# Tuning a minibinder against a DUF190 protein

The target is a DUF190 domain-containing protein from Hyphomicrobiales.

Target sequence: MTLPRESTLLRIFFGESDVTADGTPLYEAIVMKAREMRMAGATVLRGPMGFGRSSVLHTAKILRLSQDLPIVVEIIDAPEKVEELIPEITAMTQSCLITTEEVQVIRYGNGDA

Starting binder: SEIERLAKDAETADDERVEEIIQELKDLGYELEPDDEIEALYKSEGGTFVYKIKVFESDEAIFSLSRKYDDKGNLAASGVVLVK

Predicted starting complex, target first:
């Protein structure tokens, strides 16, 4: 519901064509797992980290490239919830980079505001 | 399909177009629950940012729209995920 002031920013880096063992696109599986666990929010970001350009991920039918493009999923939540999610991610794939960073949440709202 | 067109359109949309796309999603029967509409202002070592996340859902698909802004209001990153 609310985020603690001292939260963790989780970043997950992988290729746009990465899949889980059952063939689900990894970006899709991560977002759906975060929703299942009621994480405060998962953001899927695509392209080089100098963002300001629209780079967008479609469902399993990626029209643009045969090459992997980097995808970053960013999630901000309580440290303990991030720690619960990480094993779920590593169970999905052996080929991603995971980083964490401590952040201060200054304001948090949802549609209930 | 119409939802796929909206997802592709959202890839390059500015803020005004995004609001139009949101209304089109609602007109198509996609629902936005309060817990799926999130805004967080946070401070990190890399700067201060605002995340705005909206997840629209119907019996047919989930449309996730994410936008990250810097502290000057510039769009720093965005993402659209369509799950059928």
């Amino acid at each position: 519901m609310t985020l603690p002031r001292e939260s963790t920013l989780l970043r997950i880096f992988f290729g746009e064509s990465d899949v889980t063992a059952d063939g689900t696109p990894l970006y899709e599986a991560i977002v759906m797992k975060a929703r299942e666990m009621r994480m405060a929010g998962a953001t899927v970001l695509r392209g080089p980290m100098g963002f300001g350009r629209s780079s967008v991920l479609h469902t399993a039918k990626i029209l643009r490239l045969s090459q992997d493009l980097p995808i970053v999923v960013e999630i901000i939540d309580a440290p303990e919830k991030v720690e619960e999610l990480i094993p779920e991610i590593t169970a999905m794939t052996q080929s991603c980079l995971i980083t964490t960073e401590e952040v201060q949440v200054i304001r948090y709202g949802n549609g209930d505001a | 399909s119409e939802i796929e067109r909206l997802a592709k359109d959202a890839e390059t949309a500015d803020d005004e177009r995004v609001e139009e796309i949101i209304q089109e999603l609602k007109d198509l029967g996609y629902e936005l629950e309060p817990d799926d509409e999130i805004e967080a202002l946070y401070k990190s070592e890399g700067g201060t940012f605002v995340y705005k996340i909206k997840v629209f859902e119907s019996d047919e698909a989930i449309f996730s729209l994410s936008r990250k802004y810097d502290d000057k209001g510039n769009l720093a990153a965005s993402g659209v995920v369509l799950v059928k």

Every structure and binding outcome here is computed, and none is measured.

## Round 1

The first variant is P34E+D36N+I53Q. Binder Pro34 lies against target Gly111 and Asp112, Asp36 pairs with target Arg35, and Ile53 rests on target Gly41. The mutations greatly boost predicted affinity, making this the current lead.

The binder shifts: Glu34 takes over the Arg35 salt bridge, while Asn36 and Gln53 hydrogen-bond to the target backbone at Ala40 and Ala42. Polar side chains probably suit this exposed backbone.

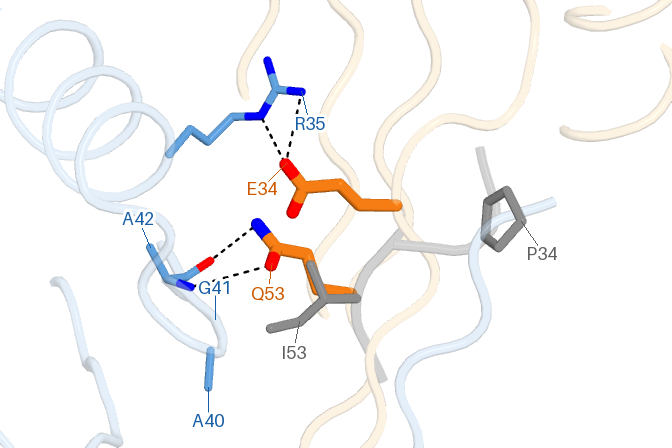
P34E+I53Q near target Arg35, Ala40 and Ala42, with the old binder overlaid on the new pose, old side chains gray, new ones orange and target residues blue. The close-ups each come from a single predicted structure, whose polar contacts are dashed; the text counts only contacts that most of the models share.

## Round 2

Next is E11K+Y51R+S66P. Binder Glu11 grazes target Arg46, Tyr51 hydrogen-bonds to target Glu74, and Ser66 to the target's Ala42 backbone. In this variant, the predicted interaction is greatly weakened, so the lead stands.

No reliable pose emerges. Proline may disrupt its strand, and arginine may fit poorly where tyrosine covered target Ile76.

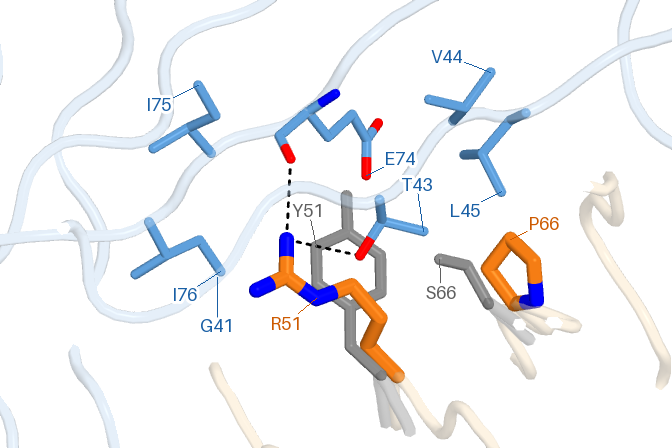
Y51R+S66P near target Thr43, Glu74 and Ile76.

## Round 3

In E33K+Y42L+Y51W+S64F, binder Tyr42 starts against target Leu9, and Tyr51 against target Glu74 and Ile76; binder Glu33 and Ser64 make little contact. The variant shows improved predicted binding and becomes the current lead.

Trp51 keeps the Glu74 hydrogen bond while covering target Leu9, Thr43 and Ile76. Leu42 meets target Leu9 and Val103, and Phe64 reaches the target helix at Val31, Met32 and Arg35. Together they probably bury more nonpolar surface.

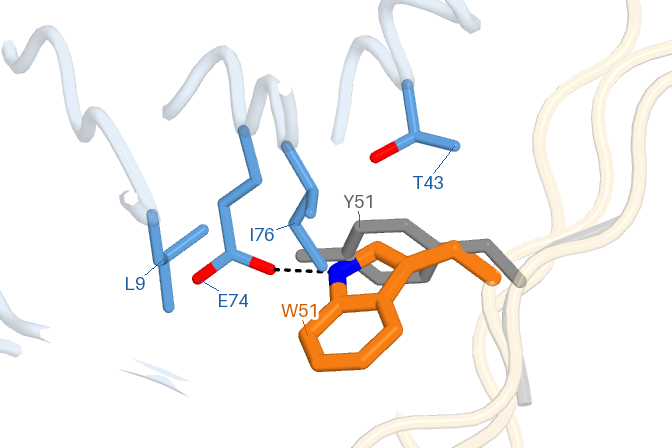
Y51W with target Leu9, Thr43, Glu74 and Ile76.

## Round 4

I38F+W51E+S66A+A76E replaces that tryptophan, along with binder Ile38 (on target Leu3, Ile76 and Tyr108), Ser66 (on target Thr43 and Val44) and the peripheral Ala76. The predicted change in binding is a large decrease.

The binder cannot be placed reliably. Glutamate at position 51 plausibly sacrifices packing and repels target Glu74.

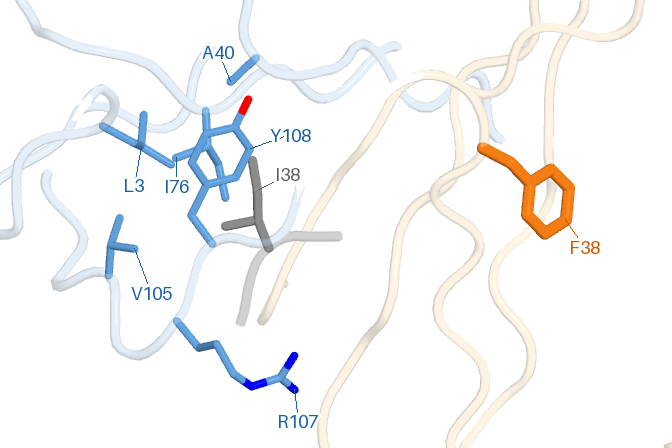
I38F overlaid on the earlier pose, near target Leu3, Ile76 and Tyr108.

## Round 5

I3V+E45T+V50T alters binder residues with no lasting target contact. In this variant, the binder's modelled hold is weaker.

The new residues also stay clear of the target, yet binder Leu42 and Trp51 lose target Leu9. Direct contacts do not explain this; the effect may travel through the binder's fold.

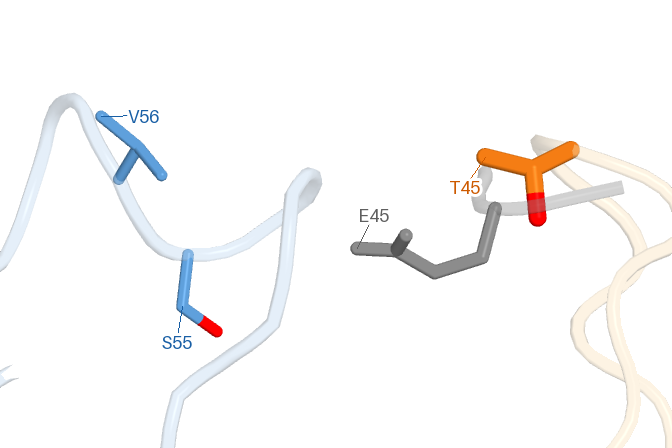
E45T with target Ser55 and Val56.

## Round 6

K33A+D35N+T48Y+F64L changes binder Phe64 on the target helix, Thr48 on target Ile106, and the lightly engaged Lys33 and Asp35. It yields a much looser predicted binder.

Tyr48 keeps its partner, but Leu64 only brushes target Val31 and Ala42. The pose moves and binder Glu34 loses target Arg35. Leucine may be too small to replace the ring.

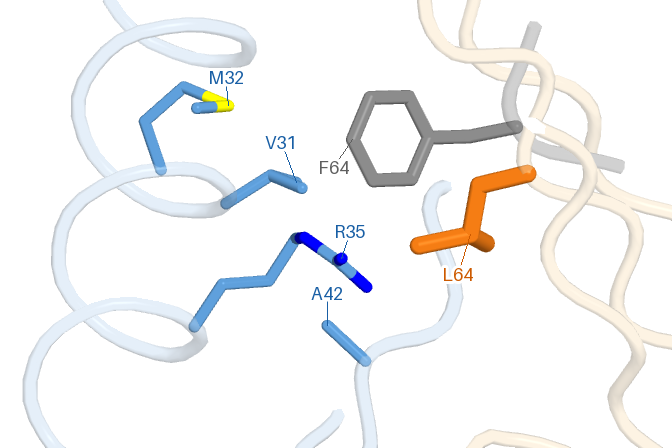
F64L near target Val31, Met32 and Arg35.

## Round 7

K33E+E57K+K68E reverses three binder charges. Lys33 skims target Arg35, Glu57 pairs with it, and Lys68 pairs with target Glu74. The mutations severely compromise predicted affinity.

Glu33 gains a salt bridge to Arg35, but Lys57 and Glu68 now face like charges. Repulsion probably outweighs the gain.

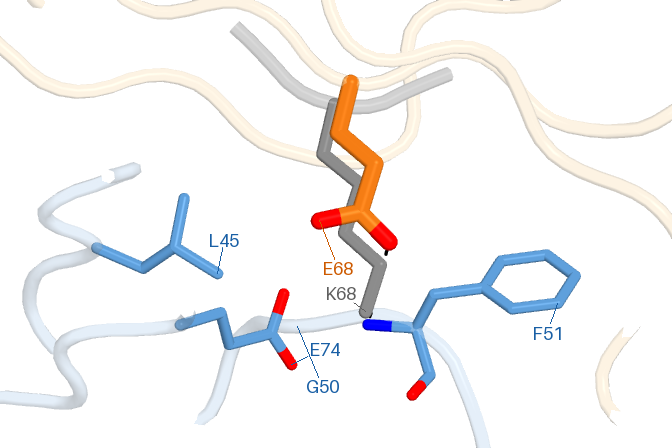
K68E near target Leu45, Phe51 and Glu74.

## Round 8

E34P+I38P+L41S+Q53M changes binder Glu34 (paired with target Arg35), Ile38 (in its nonpolar patch), and Leu41 and Gln53 (bonded to the target backbone). The predicted interaction is much weakened.

The binder repositions, Pro34 lacks the salt bridge, and Pro38 moves to target Asn110. Ser41 bonds to target Ile106 and Arg107 through its backbone, while Met53 touches target Ala42 without a hydrogen bond. Prolines, lacking a backbone NH, may disturb strand pairing.

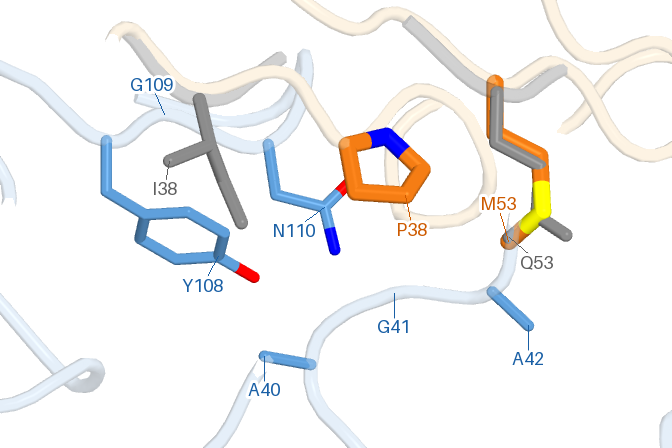
I38P+Q53M near target Ala42, Tyr108 and Asn110, with the old binder overlaid on the new pose.

## Round 9

In D35L+E45Q+E57D+A77F, the main binder contacts at stake are Glu57 with target Arg35 and Ala77 with target Leu45. The variant shows sharply reduced predicted binding.

Without a dependable pose the cause is uncertain, though phenylalanine may overcrowd the space alanine occupied.

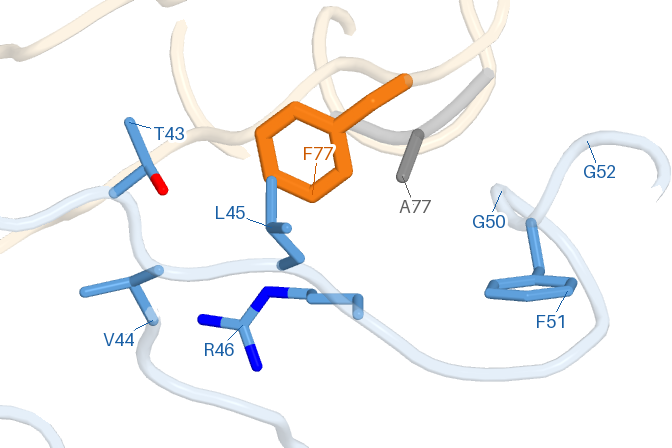
A77F overlaid on the earlier pose, near target Leu45 and Phe51.

## Round 10

E34D+E39Q+A40K+L42V edits the binder's first strand, where Glu34 and Glu39 pair with target Arg35 and Arg107, and Ala40 and Leu42 touch target Val103. Computed binding decreases greatly.

Asp34 and Val42 keep their partners. Gln39 loses its salt bridge, and Lys40 brings a charge against nonpolar target Ile76; either could be costly.

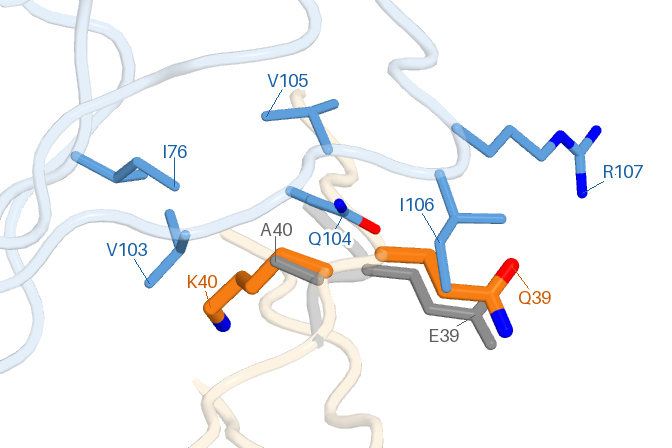
E39Q+A40K near target Ile76, Val103 and Arg107.

## Round 11

Next comes L41N+E45S+V81L. Binder Leu41 shares a backbone hydrogen bond with target Gln104, Glu45 is free, and Val81 sits on target Tyr27 and Val44. The binder's predicted hold is far weaker.

Asn41 keeps the bond and Leu81 adds target Val31, so local contacts offer little explanation. Elsewhere, binder Glu11 loses its salt bridge to target Arg46, and Leu42 leaves target Leu9.

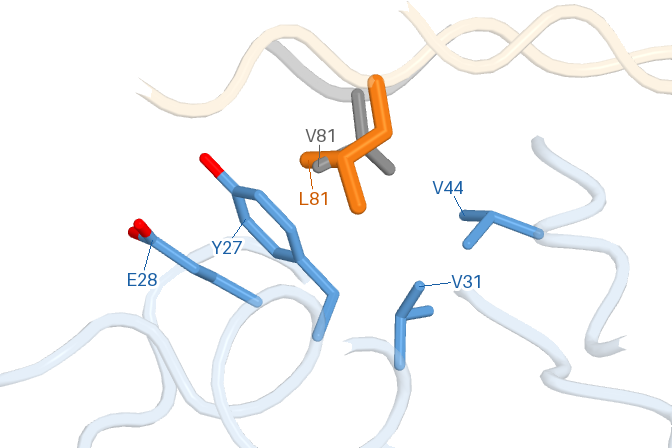
V81L near target Tyr27, Val31 and Val44.

## Round 12

K26L+D35S+F49E changes binder Lys26 and Phe49, both without steady target contact, and Asp35, which skims target Gly109 to Gly111. It yields a binder predicted to be about equal to the current lead, which is kept.

Ser35 gains a backbone hydrogen bond with target Gly111, and Glu49 grazes target Gly52. Such peripheral contacts apparently add little.

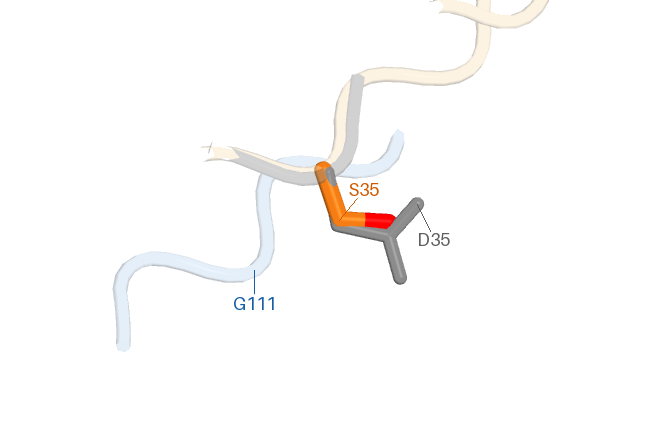
D35S beside target Gly111.

## Round 13

In A40S+L41M+S66V+G79W, binder Ala40 and Leu41 start on target Val103 and Gln104, Ser66 hydrogen-bonds to the target's Val44 backbone, and Gly79 lies nearby. The mutations strongly compromise expected affinity.

Ser40 and Met41 both bond to Gln104, but Val66 lacks serine's hydroxyl. Trp79 covers target Val44 to Arg46, while binder Ser78 and Val80 lose their hydrogen bonds to Arg46. Its bulk may pry the strands apart.

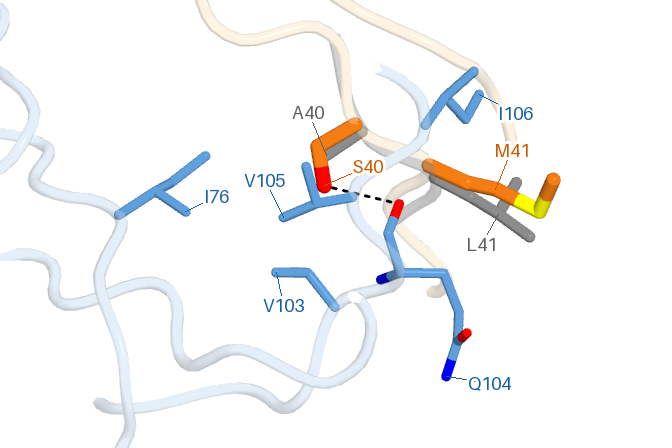
A40S+L41M near target Val103, Gln104 and Val105.

## Round 14

E34Y+I38R+K52Q+V83R replaces binder Glu34 (on target Arg35), Ile38 (on target Leu3, Ile76 and Tyr108), Val83 (on target Glu28 and Met32) and the marginal Lys52. The modelled interaction is weakened.

Arg83 gains a salt bridge to Glu28 and Arg38 bonds to the target's Ala40 backbone. Losing the Arg35 bridge and Ile76 packing probably costs more.

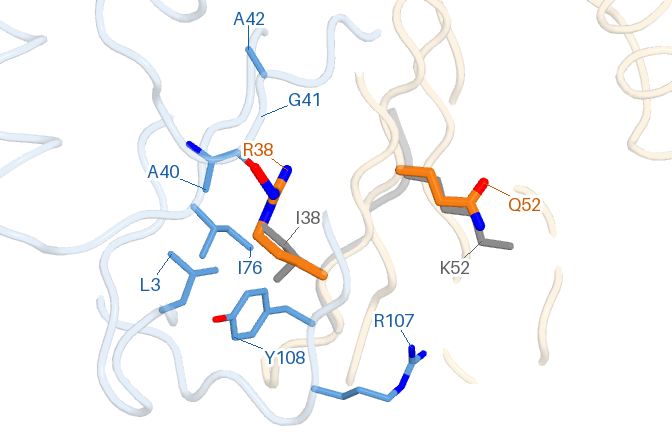
I38R+K52Q near target Leu3, Ala40, Ile76 and Tyr108.

## Round 15

In N36Y+L42E+Q53N+A76K, binder Asn36 and Gln53 start on target Ala40 and Ala42, Leu42 on target Leu9 and Val103, and Ala76 at the rim. The variant shows reduced predicted binding.

Tyr36 moves to target Tyr108 and Asn53 to target Thr43. Glu42 pairs with target Arg11 but also approaches target Glu74 and Glu101, whose repulsion may cancel that benefit.

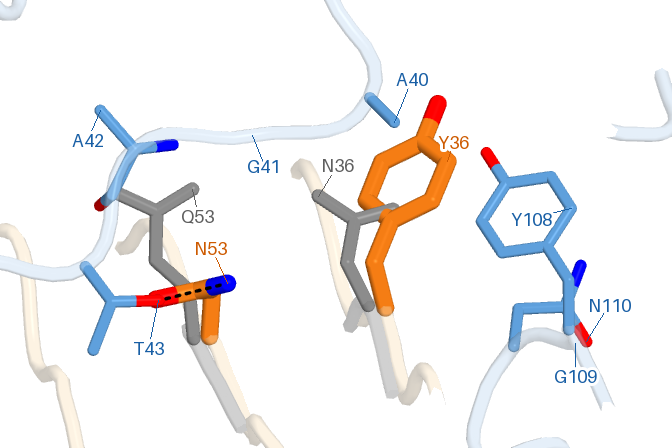
N36Y+Q53N near target Ala40, Ala42, Thr43 and Tyr108.

## Round 16

E57D+L75F+G79T changes binder Glu57 (paired with target Arg35), the unengaged Leu75, and Gly79 (brushing target Val44 and Arg46). It yields a looser predicted binder.

Asp57 keeps the bridge and Thr79 bonds to the Val44 backbone, but binder Ser78 again loses its bond to Arg46. A side chain at position 79 may obstruct close strand pairing.

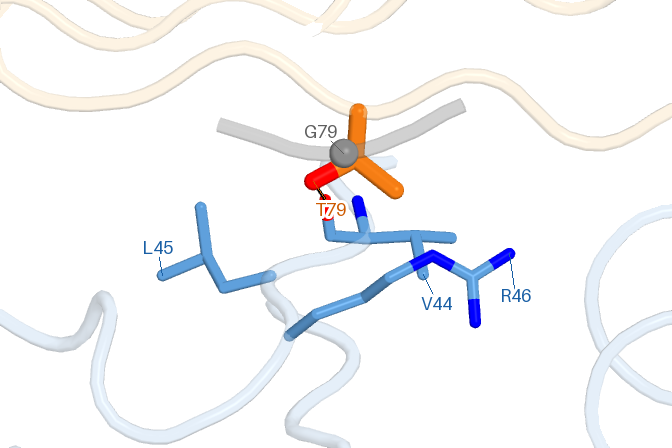
G79T beside target Val44, Leu45 and Arg46.

## Round 17

D35T+E37K+L42Y+E45D alters binder Glu37 (paired with target Arg107), Leu42 (on target Leu9 and Val103), and the peripheral Asp35 and Glu45. The binder's predicted hold is much weaker.

The binder slides: Lys37 bonds to the target's Gly111 backbone, Tyr42 trades Leu9 for target Ile76, and Asp45 nears the like-charged target Glu101. Losing the salt bridges from binder positions 34 and 37 probably contributes.

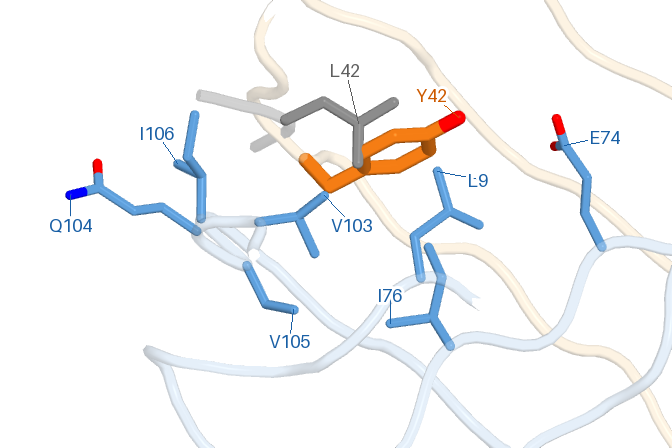
L42Y near target Leu9, Ile76 and Val103, with the old binder overlaid on the new pose.

## The resulting design

The best design is the round 3 lead, E33K+P34E+D36N+Y42L+Y51W+I53Q+S64F, predicted to bind far better than the start.

Final sequence: SEIERLAKDAETADDERVEEIIQELKDLGYELKEDNEIEALLKSEGGTFVWKQKVFESDEAIFFLSRKYDDKGNLAASGVVLVK

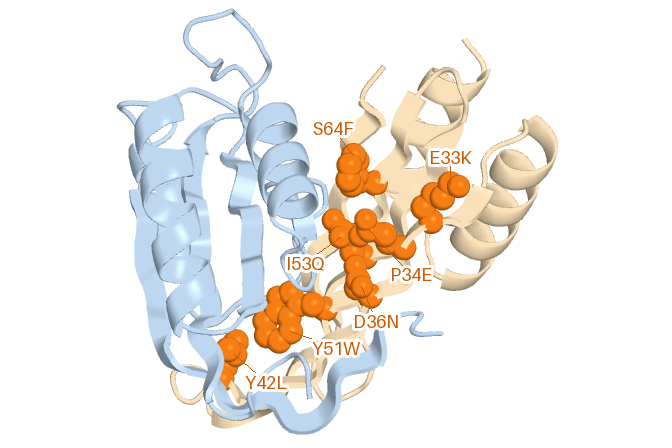
The final complex, with the target pale blue, the binder pale orange and side chains that differ from the start as orange spheres.

## What this target wants

The predictions favor binder strands that pair with the target backbone from Gln104 to Gly109 and at Arg46. Because mutations came in groups, the roles of single residues remain inferences.

Nonpolar packing appears to rest on binder Ile38, Leu42 and Trp51, around target Leu3, Leu9 and Ile76, and on an aromatic ring at position 64 against the target helix. Favored charges are acids at binder positions 34 and 57 for target Arg35, acids at 37 and 39 for target Arg107, and lysine at 68 for target Glu74. Binder Gln53 and Ser66 supply hydrogen bonds to the target backbone.

The predictions disfavor prolines in the interface strands, reversed salt bridges, charges at binder positions 38, 40, 42 and 51, and added bulk at 77 and 79. They favor protecting existing packing and strand pairing over adding contacts at their expense.